Mutating a nanobody against a DUF6881 domain-containing protein

The starting design is a 123-residue nanobody that meets its target, a DUF6881 domain-containing protein from Gammaproteobacteria, almost entirely through its third complementarity-determining loop, CDR3. All structures and outcomes here are computed rather than measured, so real binding may differ.

Starting nanobody: QVQLVETGGGLVQPGGSLRLSCTASGFTVSSSDMYWVRQAPGKGLEWLSEIKSDGGSTSYADSVKGRFTISRDNAKNTLYLQMNSLQPDDTAVYFCAKDPVLAPQLRSYRPYWGQGTQVTVSS

Target (possibly a single domain of the protein): MQYLKIKWLHEFEDEPVLIYSELTDDRSEIRKVEVFPNGDYGYAYDGGIKGTTQLSETPLPTEQEIASDPQFEPRVIAKEEFNGVWEKAVSS

Folding the sequences together gives this model.
């Protein structure tokens, strides 16, 4: 398992500014949290979604490929950081 | 910041040719799916051609297939559109565009594009 925090730099009001992903070894996304500019959360997992958030249907690109687009700033994070934001999202 | 600058437009007679250039900064052209669109006077945007990051697969709209060729020069970080057999209906502002690298994952198609370059086909 690998955990990512991706900052999305933009000025839209209806797109997430942070994307957290839980990835399998083949980079398939199994949990996702999106944080929107107004502070709202979206989330997705195999059992359901909240809001407009959906799991990726394809493996995520590598961190290097993601970072080649400067509107995205990916960072590998610890499982504990992901689980913390997950618990905030599902209890909000 | 991502910046795209289109050049190479101008006035050309019917049957003529032009080559448009799109100079990119702030990202690597070879690592992105890139495409050309145009906007004719009083009309909406029309997608024309795409070149994929996955080794350079290309696709074309039926309206330009066989006449237009998309290409890139990775060393110059530049995208090109070779336009042949131009007709008055090709008159438009032409834009190069880039989707975000995570567009499939975000289900968001909010492309970057430049200011555009005017192509006018008139006798």
């Amino acid at each position: 398992m690998q955990y990512l925090k991706i900052k999305w730099l933009h000025e839209f009001e209806d797109e997430p500014v942070l994307i957290y992903s839980e990835l399998t070894d083949d980079r398939s996304e199994i949990r996702k949290v999106e944080v929107f500019p107004n502070g709202d959360y979206g989330y997705a997992y195999d059992g359901g979604i909240k809001g407009t958030t959906q799991l990726s249907e394809t493996p995520l690109p590598t961190e290097q490929e993601i970072a080649s687009d400067p509107q995205f700033e990916p960072r590998v994070i610890a499982k504990e950081e992901f689980n913390g934001v997950w618990e905030k999202a599902v209890s909000s | 910041q991502v910046q795209l600058v289109e050049t190479g437009g101008g006035l050309v007679q019917p049957g003529g040719s032009l080559r448009l250039s799109c100079t990119a900064s702030g990202f690597t052209v070879s690592s992105s799916d890139m495409y050309w669109v145009r906007q004719a006077p009083g009309k909406g945007l029309e997608w024309l051609s795409e070149i994929k990051s996955d080794g350079g697969s290309t696709s074309y709209a039926d309206s330009v297939k066989g006449r237009f060729t998309i290409s890139r020069d990775n060393a110059k970080n530049t995208l090109y559109l070779q336009m042949n057999s131009l007709q008055p209906d090709d008159t438009a502002v032409y834009f190069c565009a880039k989707d975000p690298v995570l567009a499939p994952q975000l289900r968001s198609y909010r492309p970057y594009w430049g200011q555009g370059t005017q192509v006018t086909v008139s006798s």

Numbering runs sequentially along each chain and follows no antibody scheme. The binder's Pro100, Val101, Leu102 and Leu106 cover a largely hydrophobic patch around target Phe72. Polar contacts surround them: binder Lys98, Arg107 and Arg110 pair with acidic target residues, while binder Gln105, Ser108 and Tyr112 make hydrogen bonds. Each mutation is made in the binder and judged against the running best, initially the starting design.

1. What does Ser31Gln do in CDR1? It is predicted to be harmless, with no real gain, so the running best stays. Serine only grazes target Ser68, and the longer glutamine does no more, which suggests a position on the fringe of the interface.

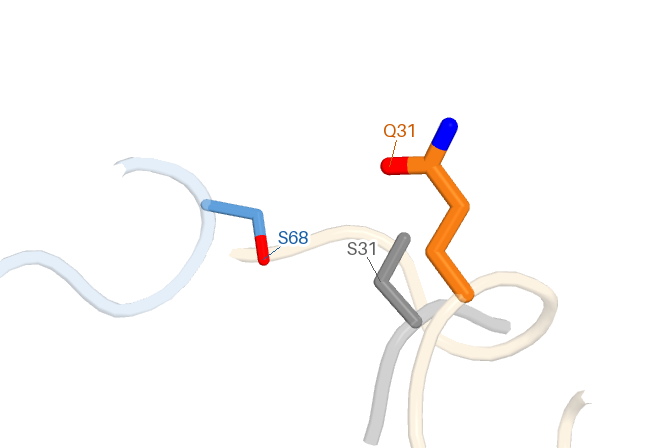
Ser31Gln is shown with the old side chain in gray, the new one in orange and target Ser68 in blue. Dashes in these pictures mark polar contacts in a single prediction; the text goes by what most predictions agree on, which may be fewer bonds.

2. How does Arg110Trp fare in CDR3? The design ranks lower and is dropped. Arginine lies against target Phe12 and Glu15 and forms salt bridges with Asp14 and Glu15. With tryptophan, the binder cannot be placed reliably, so its new contacts are unknown. The rigid, bulky ring may be hard to accommodate here.

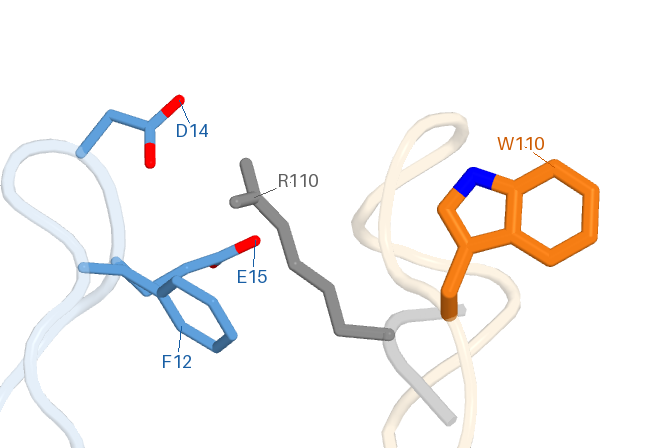
Arg110Trp is overlaid on the earlier pose beside target Phe12, Asp14 and Glu15.

3. What follows from Tyr112Trp, at the end of CDR3? Predicted binding is weaker, and tyrosine stays. It rests against target Gln71 and hydrogen-bonds to it, whereas the tryptophan design has no dependable placement. Tryptophan is also aromatic, but its larger ring or lack of a hydroxyl could spoil the fit.

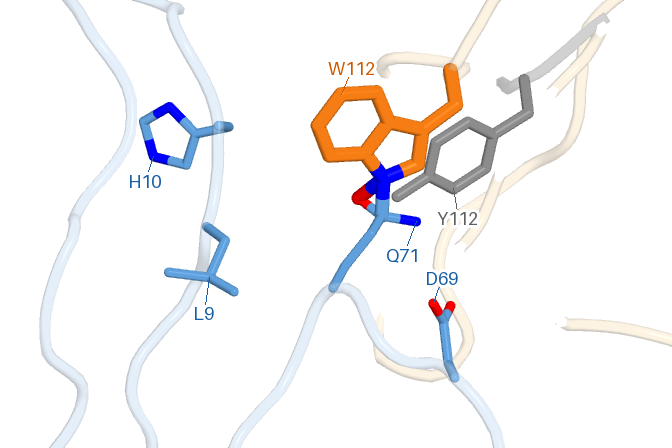
Tyr112Trp appears with target Leu9, His10, Asp69 and Gln71.

4. Does Lys98Asn, near the start of CDR3, change the ranking? It brings a large predicted loss and is discarded. Lysine forms a salt bridge with target Asp69, which the shorter, neutral asparagine cannot reproduce. That is a plausible cause, though the mutant complex is too uncertain to confirm it.

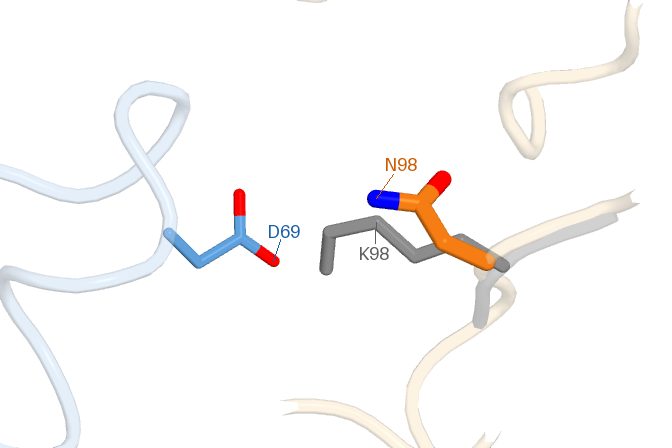
Lys98Asn is superimposed on the earlier pose next to target Asp69.

5. What happens with Ser31Thr in CDR1? The design ranks about level with the running best and is not adopted. Serine's faint contact with target Ser68 gives way to no consistent contact at all. Together with the glutamine result, this suggests that the position contributes little.

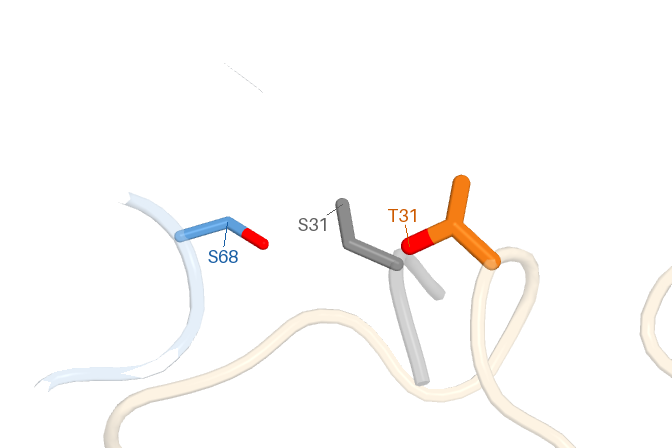
Ser31Thr is drawn with target Ser68.

6. Where does Leu102His in CDR3 leave the design? It ranks far lower, so leucine is retained. Leucine nestles among target Ile6, Pro61, Ile66 and Phe72, all nonpolar. No trustworthy arrangement emerges with histidine, whose polar ring would probably fit poorly and lack hydrogen-bond partners in such a pocket.

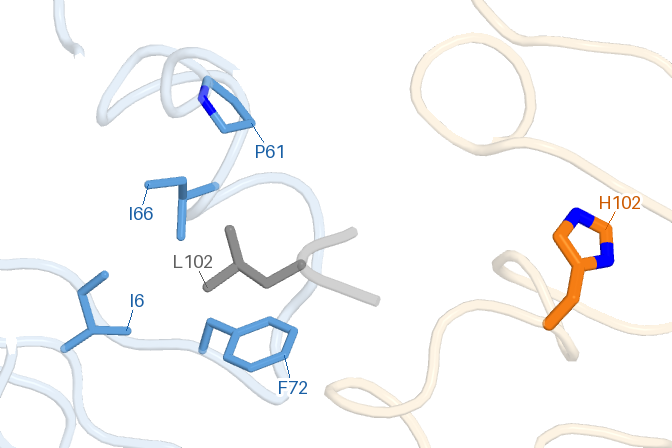
Leu102His is laid over the earlier pose among target Ile6, Pro61, Ile66 and Phe72.

7. What is the effect of Ser108Asp in CDR3? Predicted binding is essentially unchanged, and the running best stands. Serine's hydrogen bond to target Glu15 is replaced by a negative charge close to that same acidic residue. Elsewhere, binder Gln105 gains a hydrogen bond to target Ser56, and binder Leu106 loses contact with target Ile19. Like charges should repel, and these contacts do not clearly explain why no cost appears.

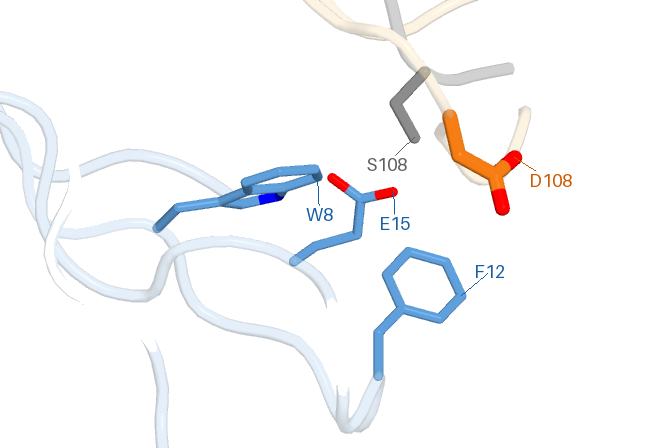
Ser108Asp is shown alongside target Trp8, Phe12 and Glu15.

8. How does Val101Glu in CDR3 compare with the running best? It is predicted to be very harmful and is left behind. Valine sits against target Ile66, Asp69 and Phe72, with a backbone hydrogen bond to Asp69. Where glutamate ends up is uncertain, but in valine's place it would likely bury a negative charge against nonpolar side chains and beside another acid.

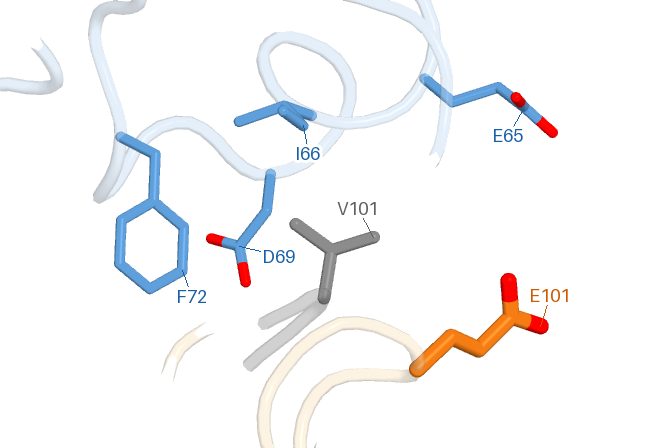
Val101Glu is pictured with target Glu65, Ile66, Asp69 and Phe72.

9. What comes of Asp99His in CDR3? The result is a predicted loss, so aspartate remains. It only brushes target Asp69, and the histidine design yields no reliable complex, leaving the loss unexplained by contacts. Aspartate might help to shape the loop.

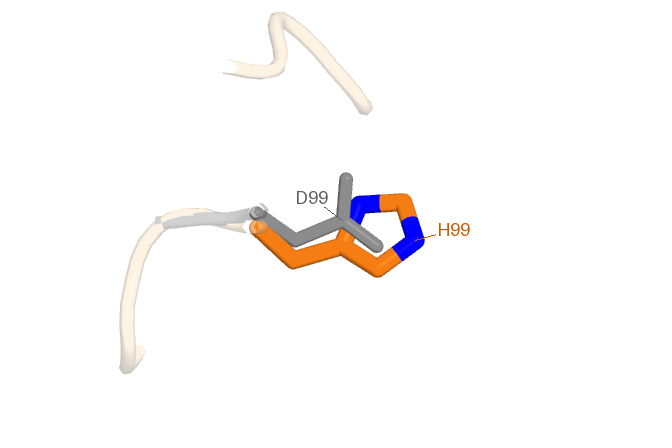
Asp99His is shown with no target residue near enough to draw.

10. How does the design respond to Pro100Leu in CDR3? Predicted binding becomes much weaker, and the mutation is rejected. Proline lies against target Gln71 and Phe72, while the leucine design has no well-defined position on the target. Leucine is also nonpolar, so what is missed may be proline's compact shape or the restraint its ring puts on the backbone.

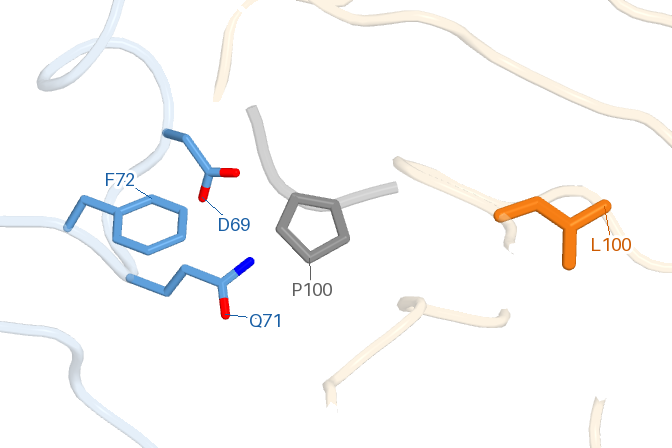
Pro100Leu is overlaid on the earlier pose with target Asp69, Gln71 and Phe72.

11. What does Gln105Leu bring to CDR3? A large predicted loss keeps it out of the running best. Glutamine contacts target Ser56 and Leu60, hydrogen-bonds to Thr58 and has a backbone hydrogen bond to Lys32. Leucine's contacts cannot be established, but its side chain cannot form hydrogen bonds, which probably suits this partly polar surface badly.

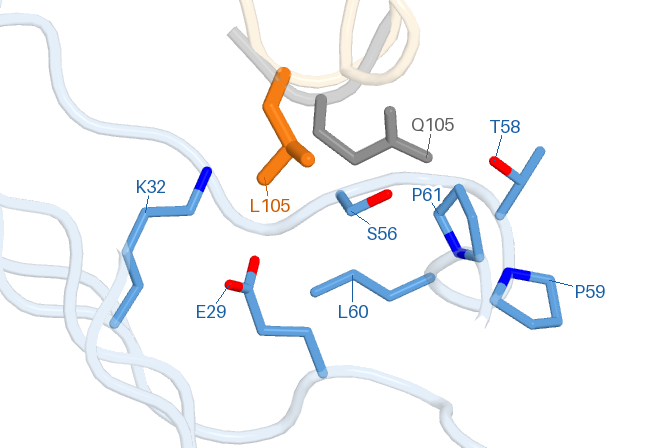
Gln105Leu appears among target residues including Lys32, Ser56, Thr58 and Leu60.

12. Where does Arg110Gly in CDR3 rank? It ranks far lower than the running best and is set aside. Glycine removes the side chain that meets target Phe12, Asp14 and Glu15, and the binder's placement becomes uncertain. It also frees the backbone, so a looser loop could be responsible, and the lost salt bridges need not be the cause.

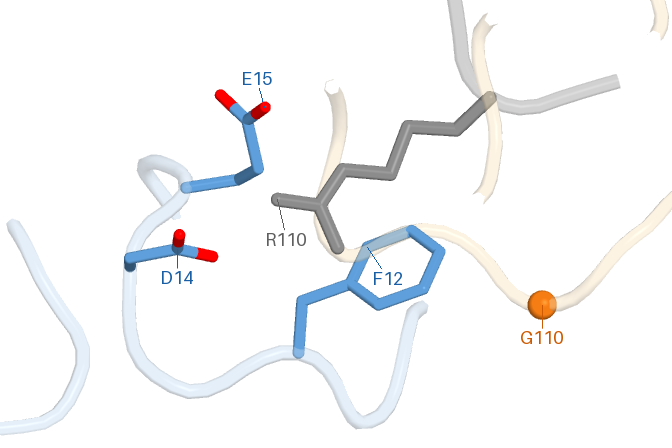
Arg110Gly is superimposed on the earlier pose near target Phe12, Asp14 and Glu15.

13. Does Pro104Ala in CDR3 make a difference? It is predicted to be harmful, and proline is kept. Proline makes no lasting contact with the target and the alanine design cannot be positioned with confidence, so contacts offer no explanation. The ring may hold neighboring binder residues in a useful conformation.

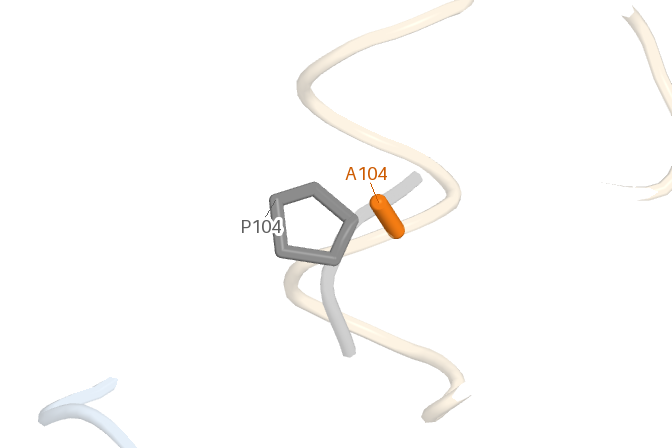
Pro104Ala is drawn without target residues, as none lies close enough.

14. How does Leu102Ile in CDR3 turn out? Predicted binding is far weaker, so leucine stays. Its fit among target Ile6, Pro61, Ile66 and Phe72 gives way to an uncertain complex. Isoleucine has the same size and similar hydrophobicity but branches nearer the backbone. With histidine also disfavored, the site appears to select for leucine's particular shape.

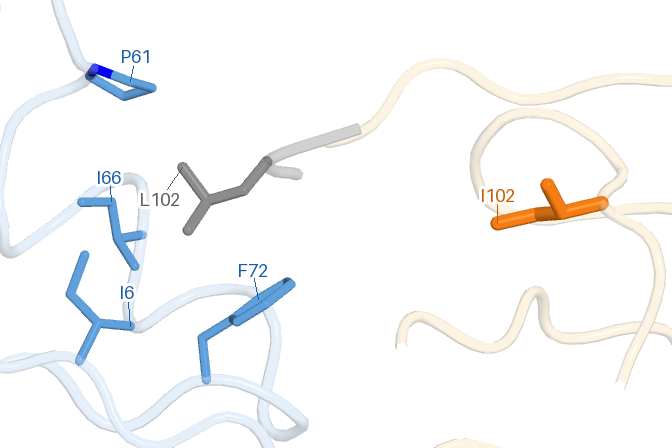
Leu102Ile is laid over the earlier pose beside target Ile6, Pro61, Ile66 and Phe72.

15. What results from Leu106Phe in CDR3? The design suffers a large predicted loss and is not carried forward. Leucine tucks against target Trp8, Ile19 and Phe72, but no convincing placement is found with phenylalanine. Even among aromatic neighbors, its broad, flat ring may be too much for the space.

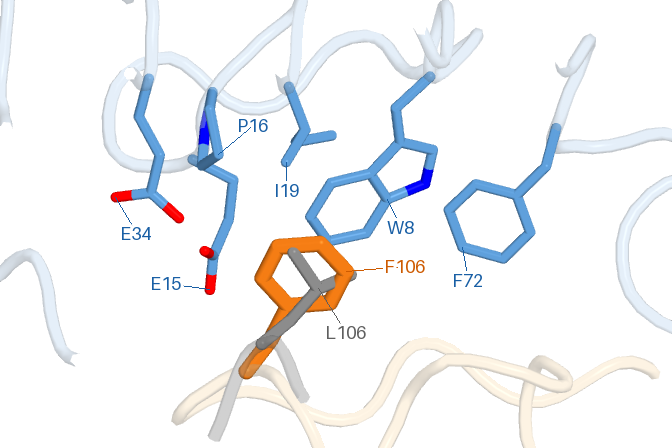
Leu106Phe is shown with target residues including Trp8, Ile19 and Phe72.

16. What happens with Arg110Ser in CDR3? It is predicted to be helpful, and this design becomes the running best. Arginine's contacts with target Phe12, Asp14 and Glu15 are replaced by a backbone hydrogen bond to target Gln71. Elsewhere in the binder, Arg107 gains a salt bridge with target Glu15, Val101 reaches target Pro61, and Leu106 leaves target Ile19. Binder Gln105 trades its contacts with target Lys32 and Leu60 for a hydrogen bond to Ser56. Serine may let the loop resettle while avoiding both tryptophan's bulk and glycine's flexibility.

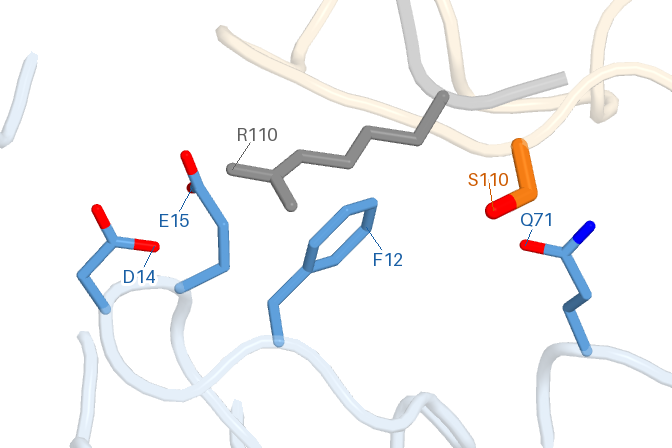
Arg110Ser appears with target Phe12, Asp14, Glu15 and Gln71.

17. How does Ser108Arg fare in a CDR3 that now carries Ser110? It ranks higher and becomes the running best. Serine at 108 touches target Glu15 and hydrogen-bonds to it, whereas arginine lies along target Phe12 and Glu15 and forms salt bridges with Asp14 and Glu15. These are the contacts that binder Arg110 makes in the starting design. A long, positive side chain suits this acidic loop and may reach it more comfortably from position 108, although the neutral outcome with aspartate, tested alongside Arg110, suggests that charge is not the whole story.

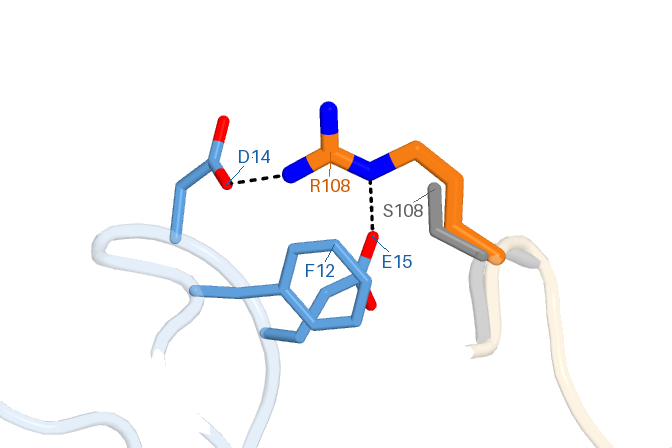
Ser108Arg is pictured beside target Phe12, Asp14 and Glu15.

The best design overall carries Ser108Arg + Arg110Ser. It ranks far higher than the starting design, and its interface is predicted with moderate confidence.

Final nanobody: QVQLVETGGGLVQPGGSLRLSCTASGFTVSSSDMYWVRQAPGKGLEWLSEIKSDGGSTSYADSVKGRFTISRDNAKNTLYLQMNSLQPDDTAVYFCAKDPVLAPQLRRYSPYWGQGTQVTVSS

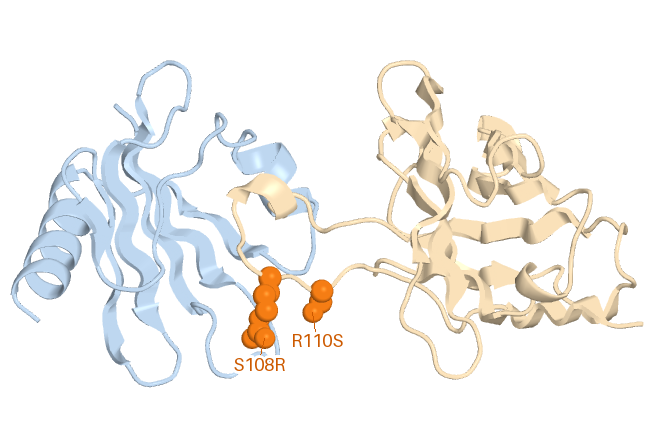
The whole final complex shows the target in pale blue, the binder in pale orange and the side chains of Ser108Arg + Arg110Ser as orange spheres.

Against this target, the predictions favor a CDR3 with a closely fitted nonpolar core around target Phe72. In the binder, that means proline at 100, valine at 101, and leucine at both 102 and 106, the latter also meeting target Trp8. Around this core they favor hydrogen-bonding side chains: binder Gln105 for target Ser56 and Thr58, and binder Tyr112 for target Asp69 and the backbone of Gln71. Val2 of the binder's framework adds a contact with target Pro70.

The predictions also favor positive charge facing the target's acidic residues, with binder Arg107 pairing with target Glu15 and Glu34, and binder Arg108 with target Asp14 and Glu15. Small, polar serine is the preferred residue among those tried at 110, and Arg108 is tested only in its company. Binder Lys98, Asp99 and Pro104 seem worth keeping: none is among the final design's main contacts, but replacing each in the starting design brings a predicted loss. Position 31 appears indifferent to the mutations tried.

What the predictions disfavor in the binder is charge or polarity in the nonpolar core, even modest changes of shape at 102 or 106, and replacement of either CDR3 proline. They also weigh against leucine at 105, tryptophan at 110 or 112, and glycine at 110.